User: An exposed phenylalanine sits on a loop of the target, the Antitoxin SocA-like Panacea domain-containing protein from Bombiscardovia coagulans. How does this 72-residue minibinder meet it?

Target: MIMIVDVAAYILRMCGTMTTMKLEKLVFYSQAQSLVSRSQPLFEADFEAWRSGPVSPELFALHKGQFLIYDGDLTTHGILKGEECTIMDMVCQSLSPLSGNTLSSKVCSEAPWKTTRHNLNPDATCHTIISKTLMKNYYTNHPIMVDSNS

Starting binder: DEIEKVIEQVLALIKKLNISDSVRKKFIRILRENKFGDGSDEDLFDLLFKIERIFDDGDDNELDKIFEKLRR

In silico complex, binder last:
């Protein structure tokens, strides 16, 4: 099983330089799409429902202190499989054209993040894990990508 | 610290790429009004979120222009 850093590095290679905020969301959606498409995560690391959106503390630790992140900034460990690359290519093709602000509005309106924060004030600190089951169930019924040929 | 690194990086981008005075003034306002708390990772993430919004909130889609310039 590859690590979250391997997914993040691939996204940077394929999509180019982006904000660290946008990277966190593209990685989140890649994991969600894998759960939908394969019933299997891309990586073990979890996302927490932070007040400004889903964040993986493991990934955040690798880029904190940066606003922009560049291809080559992350050290990888695993070798990607073709099916993993296909999932990330699909997510990036669909979501990379959206601004980070649009992606933030999207993810914070969806049940996985919203339900995990249940009853917290918007400003409240939250380290609760967004469960993989919740991600799979929601995005199975609310596709991340809108396919015209299904 | 990481907050200072982010602030320095953003200021350097504003100067290097001739980003509009409107964006610069919004950034300075965020720095004045932001309560950094104890410097937690969530406080840093919130700062990054606010910074991204000012670059992305303009009529001109300033982030796309920045990325285009950086490729040159």
């Amino acid at each position: 099983m590859i690590m979250i850093v391997d997914v993040a590095a691939y996204i940077l290679r394929m999509c180019g330089t982006m904000t660290t905020m946008k990277l966190e969301k593209l990685v989140f959606y890649s994991q969600a799409q894998s759960l939908v498409s394969r019933s299997q995560p891309l990586f073990e690391a979890d996302f927490e429902a932070w007040r400004s959106g889903p964040v993986s503390p493991e990934l955040f630790a690798l880029h904190k202190g940066q606003f922009l992140i560049y291809d080559g900034d992350l050290t990888t460990h695993g070798i990607l499989k073709g099916e993993e690359c296909t999932i990330m290519d699909m997510v990036c093709q669909s979501l990379s054209p959206l601004s980070g602000n649009t992606l933030s509005s999207k993810v914070c309106s969806e049940a996985p993040w919203k339900t995990t924060r249940h009853n917290l004030n918007p400003d409240a600190t939250c380290h609760t894990i967004i469960s993989k089951t919740l991600m799979k169930n929601y995005y199975t019924n609310h596709p991340i990508m809108v396919d015209s040929n299904s | 610290d990481e907050i200072e690194k982010v602030i320095e990086q953003v200021l350097a981008l504003i100067k290097k790429l001739n980003i509009s005075d409107s964006v610069r003034k919004k950034f300075i306002r965020i720095l004045r009004e932001n309560k950094f708390g104890d410097g937690s990772d969530e406080d840093l993430f919130d700062l990054l979120f606010k910074i991204e919004r000012i670059f992305d909130d303009g009529d001109d889609n300033e982030l796309d222009k920045i990325f285009e310039k950086l490729r040159r």

Reply: All structures and binding outcomes here are computational predictions, not measured results. That phenylalanine, target F67, lies against binder helices 1 and 3. Helix 3 also runs past target M21, W50 and F60, with acidic side chains near target R51 and K64.

User: Each step alters the reference, the best binder so far. What do E52Q and D56S do?

Reply: The predicted ranking is essentially unchanged, so the reference stays. Binder Q52 keeps the hydrogen bond to target T19, suggesting that it needs no charge. The shorter S56 loses hydrogen bonds to target S99 and N101 at no evident net cost.

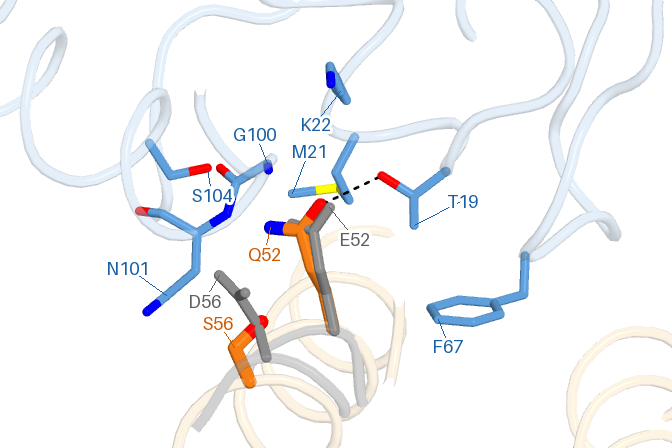
E52Q and D56S near target T19, G100 and N101, with old side chains gray, new ones orange and target residues blue. The close-ups each come from a single predicted structure, whose polar contacts are dashed; the text follows the consensus of the predictions, so the two can differ.

User: What about D43Y with D56N?

Reply: The predicted effect is neutral, and neither is kept. Binder Y43 only grazes target R51, where aspartate formed a salt bridge, while N56 bonds to target N101 but no longer to S99. Both charges appear dispensable.

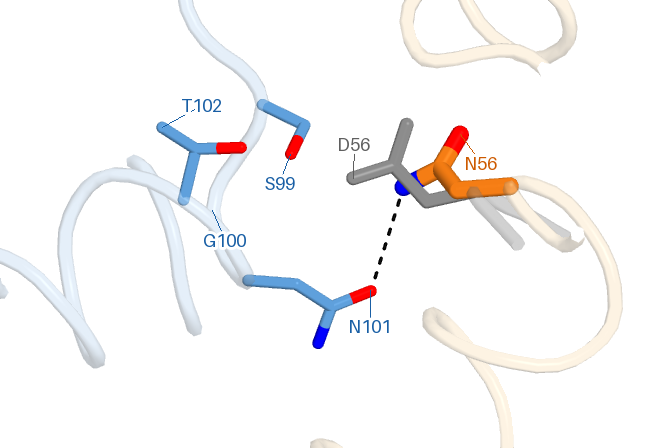
D56N beside target S99, G100, N101 and T102.

User: And K5L with D46R?

Reply: The pair ranks level with the reference and is left behind. Binder L5 touches target G65 as lysine did. R46 replaces a salt bridge to target R51 with a nearby like charge and loses the hydrogen bond to target S52. The contacts do not explain why this is tolerated.

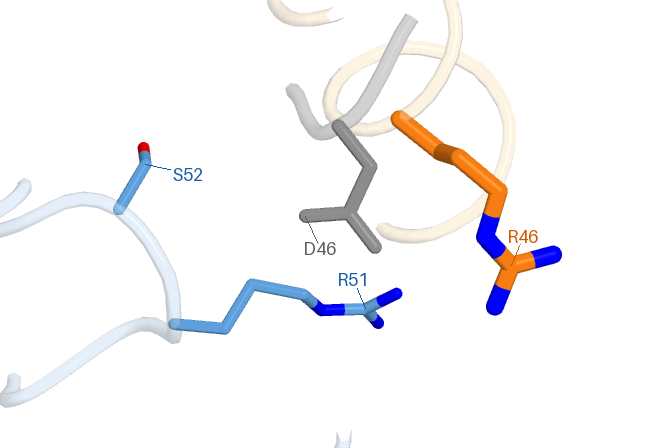
D46R beside target R51 and S52.

User: Does R29K matter?

Reply: The calculation is indifferent, so arginine stays. Neither side chain at this helix 2 position makes lasting contact with the target.

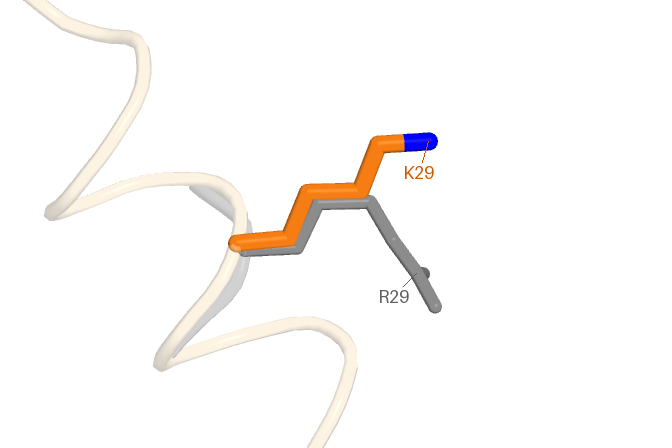
R29K, with no target residue close enough to draw.

User: How do E2A and L63M fare?

Reply: They rank about the same and are not adopted. Binder A2 still reaches target K64 but loses G65. In helix 4, M63 lies against target F67, whereas leucine touched T19, so one contact replaces another.

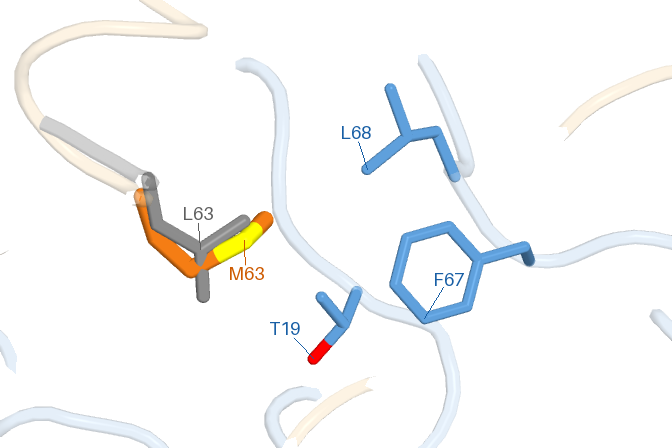
L63M near target T19, F67 and L68.

User: What happens with L13Y and the binder's own F67Y?

Reply: They are strongly disfavored by the calculation and discarded. Binder L13 rested against target L68, and binder F67 against target T17, M18 and L68. The variant has no reliable docked position. Extra bulk or hydroxyl groups may not fit around target L68, but either replacement could be responsible.

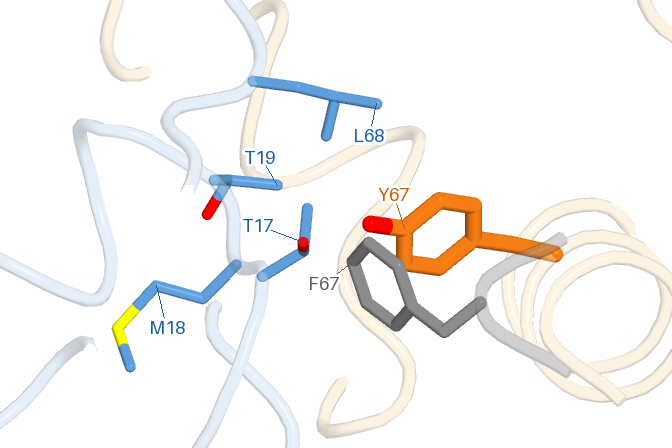
Binder F67Y laid onto the earlier design's pose, near target T17, M18, T19 and L68.

User: What about I3N with Q9E?

Reply: The predicted effect is positive, and this becomes the reference. Binder position 3 has no persistent target contact either way. E9 retains glutamine's hydrogen bonds to the backbone of target F67 and L68 and now also nestles against F67. A carboxylate accepts hydrogen bonds from backbone amides well, which may explain the gain, though N3 could contribute indirectly.

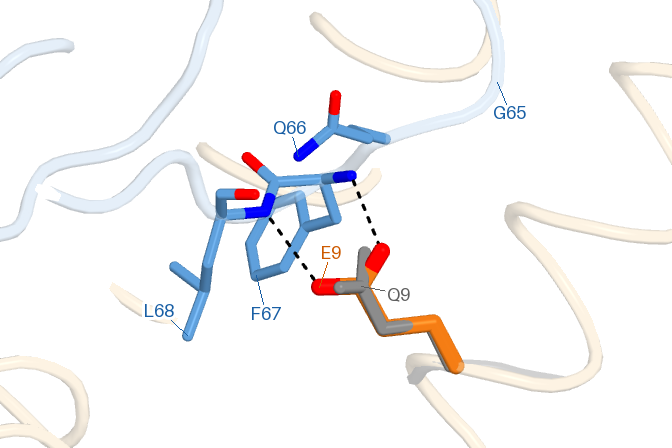
Q9E beside target G65, Q66, F67 and L68.

User: And L13I with F49M?

Reply: The ranking holds steady, as does the reference. Binder I13 keeps target L68 but loses F67, and M49 touches target M21 where phenylalanine touched S52. These hydrophobic substitutes seem adequate.

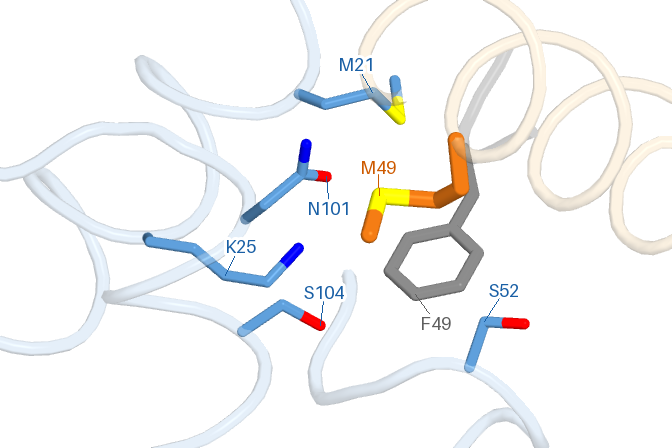
F49M near target M21, S52 and N101.

User: How about E2D with binder F67L?

Reply: The pair is computed to be neutral and is not retained. Binder D2 still meets target K64 and G65. L67 loses target M18 but keeps T17 and L68, so an aromatic ring seems unnecessary there.

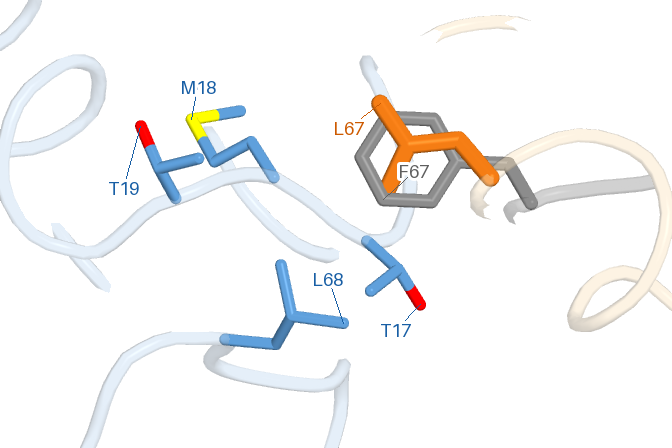
Binder F67L near target T17, M18 and L68.

User: What do V10I and F49H do?

Reply: They rank worse and are dropped. Binder I10 still touches target F67, and H49 still touches target S52, but helix 1 loses contacts with target G65 and Q66, and binder L13 loses target F67. The larger isoleucine may displace that helix, or histidine may be too polar; the step cannot separate these.

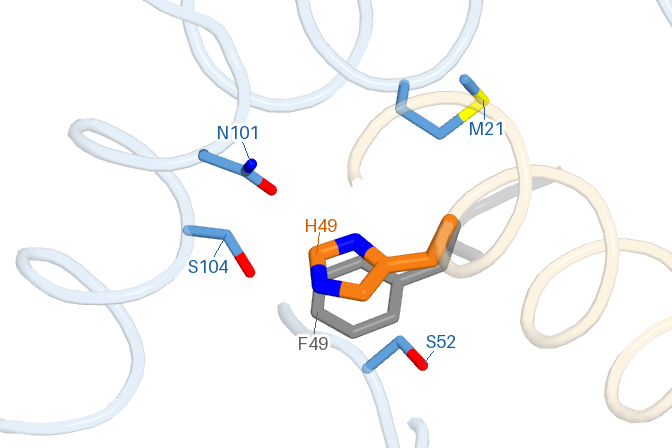
F49H near target M21, S52 and N101.

User: And V6L together with L13Y?

Reply: The predicted effect is strongly negative, so the reference stands. Binder V6 lay against target G65 and Q66, and L13 against target F67 and L68; now the complex cannot be placed with confidence. L13Y recurs from an earlier setback, making it a suspect, although leucine at position 6 could also crowd the loop.

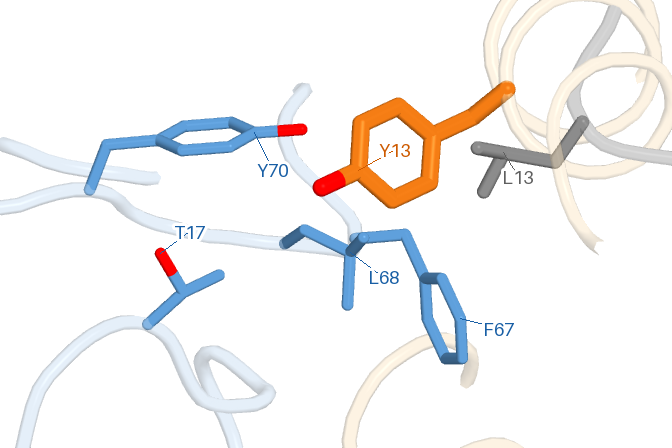
L13Y laid onto the earlier design's pose, near target T17, F67, L68 and Y70.

User: What does L48I do?

Reply: It is favored by the calculation and joins the reference. Binder leucine touched target M21 and F67, while isoleucine keeps only F67. Nearby, binder F45 gains target T20 and E24 and leaves S52, and D46 loses its hydrogen bond to S52. The different branching may let helix 3 settle more snugly. As the only replacement, L48I earns the credit.

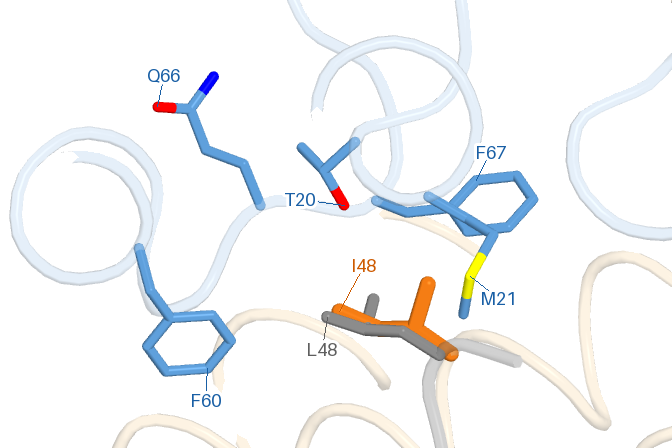
L48I among target T20, M21, F60 and F67.

User: How do V6I and E42P fare?

Reply: They rank far worse and are rejected. Binder V6 touched target G65. E42 lay against target W50 and T125, formed a salt bridge with R51 and bonded to the backbone of R51 and C126. No dependable binding arrangement emerges for the variant. Proline cannot make those polar interactions and may distort helix 3, though extra bulk at position 6 is again a possible cause.

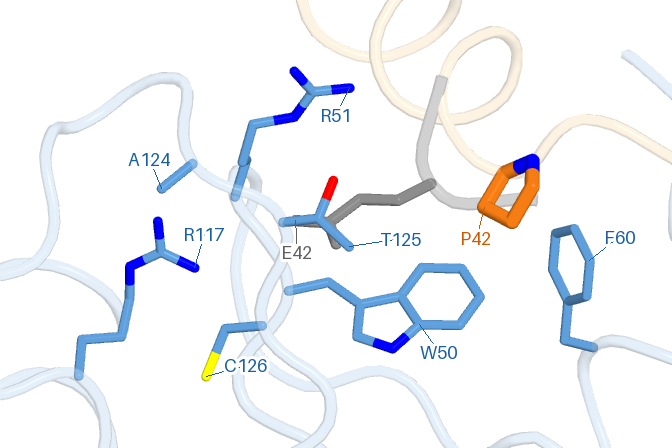
E42P near target W50, R51, T125 and C126.

User: What about F45L with D56S?

Reply: The predicted effect is negligible, and the reference remains. Binder L45 loses target T20, E24 and H63 but holds M21, W50, V55 and F60, suggesting that this hydrophobic core is what matters. S56 gives up the hydrogen bond to target S99 and only brushes that loop.

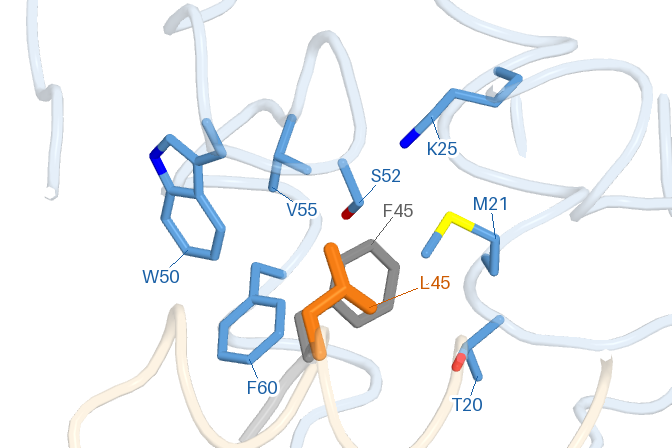
F45L among target M21, W50, V55 and F60.

User: And D43Q?

Reply: It ranks about the same, so aspartate stays. Glutamine loses the salt bridge to target R51 and scarcely reaches it. As with tyrosine earlier, this suggests the bridge contributes little.

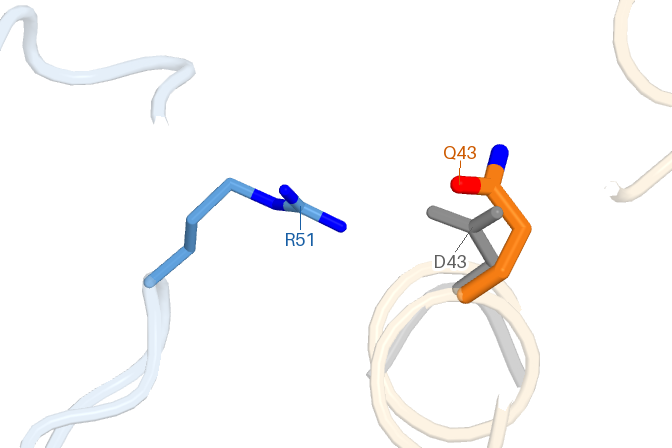
D43Q beside target R51.

User: What do E2F and I51T do?

Reply: The calculation shows no preference, and neither is carried forward. Binder F2 meets target K64 and G65 as glutamate did, so position 2 looks permissive. T51 stays against target F67, perhaps because threonine preserves isoleucine's branching and a methyl group.

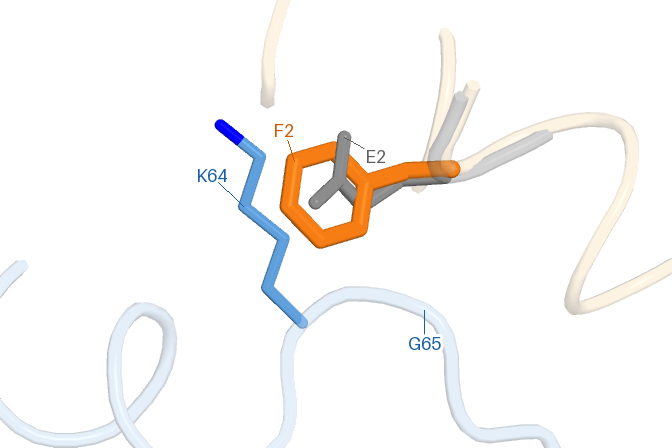
E2F beside target K64 and G65.

User: How about E9Y with D46Q?

Reply: They are computed to be highly unfavorable and are set aside. Binder Y9 still touches target F67 but loses the backbone hydrogen bonds to F67 and L68, while binder V10 and L13 also shed loop contacts. Q46 touches target R51 without a salt bridge. Since arginine was tolerated at position 46, E9Y is the likelier cause.

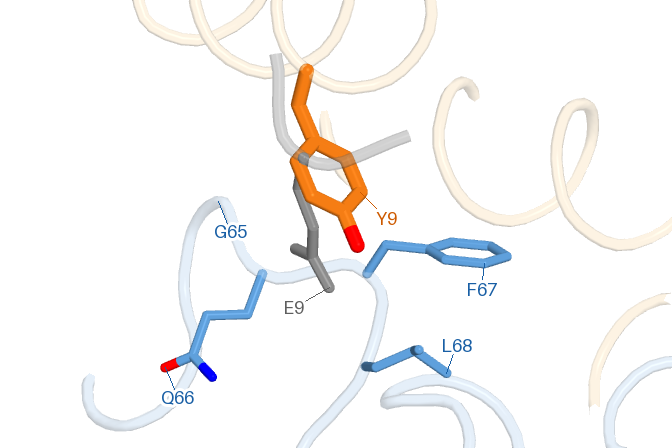
E9Y beside target G65, Q66, F67 and L68.

User: And F45Y with I48T?

Reply: The pair ranks much worse, leaving the reference in place. Binder Y45 gains hydrogen bonds to target K25 and the M21 backbone but loses T20 and H63. T48 makes only glancing contact with target F67, which isoleucine rested against. Polar groups may suit this hydrophobic patch poorly, though neither replacement is tested alone.

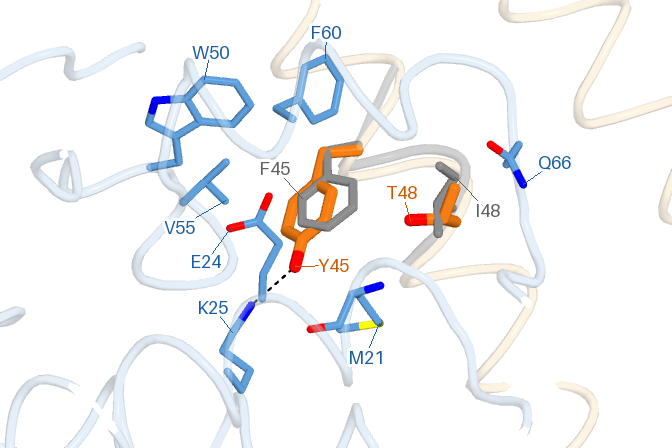
F45Y and I48T near target M21, K25, W50 and F60.

User: What happens with D56S and D64N?

Reply: They are computed to be favorable, and both enter the reference. Binder S56 loses the hydrogen bond to target S99. In helix 4, D64 had no stable target contact, whereas N64 bonds to target K22 and the backbone of S96 and P97. Asparagine can donate hydrogen bonds to backbone carbonyls, which aspartate cannot. D56S appeared in neutral steps before, so D64N probably drives the gain, though the two may cooperate.

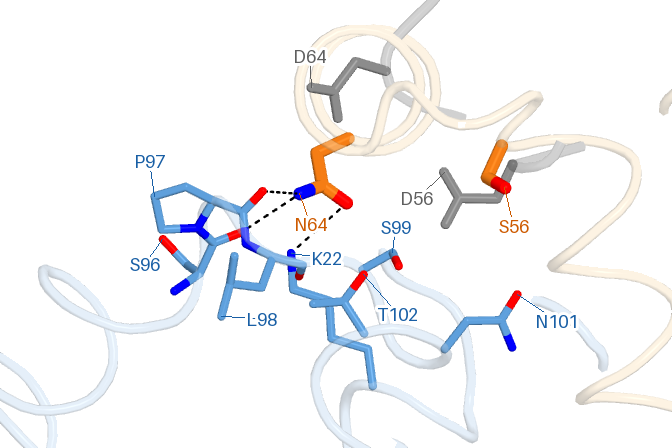
D56S and D64N near target K22, S96, P97, S99 and N101.

User: Which design is best overall?

Reply: The one carrying I3N, Q9E, L48I, D56S and D64N. It ranks far better than the start, with a confidently predicted interface.

Final binder: DENEKVIEEVLALIKKLNISDSVRKKFIRILRENKFGDGSDEDLFDLIFKIERIFSDGDDNELNKIFEKLRR

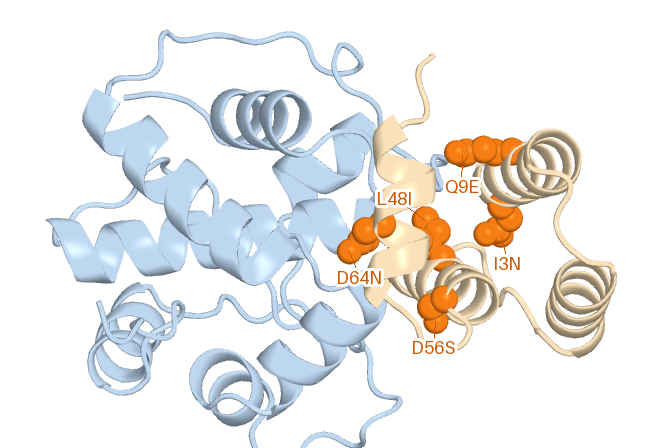
The final complex, with the target pale blue, the binder pale orange and side chains that differ from the start as orange spheres.

User: What does this target want from a binder?

Reply: The predictions favor a hydrophobic surround for target F67, supplied by binder V10, L13, I48, I51 and F55, with isoleucine preferred over leucine at 48. Binder position 45 suits phenylalanine or leucine against target M21, W50, V55 and F60, and 49 suits phenylalanine or methionine.

They also favor polar side chains that reach the target's backbone: binder E9 at target F67 and L68, E42 at target R51 and C126, and N64 at target S96 and P97. Glutamate or glutamine at binder 52 serves target T19. Binder positions 2, 43 and 56 appear flexible.

The changes to avoid are extra bulk at binder 6 and 10, tyrosine at 9, 13 or 67, proline at 42, and polar groups at 45, 48 or 49. Each was disfavored only as part of a pair, so these cautions are inferences from the predictions.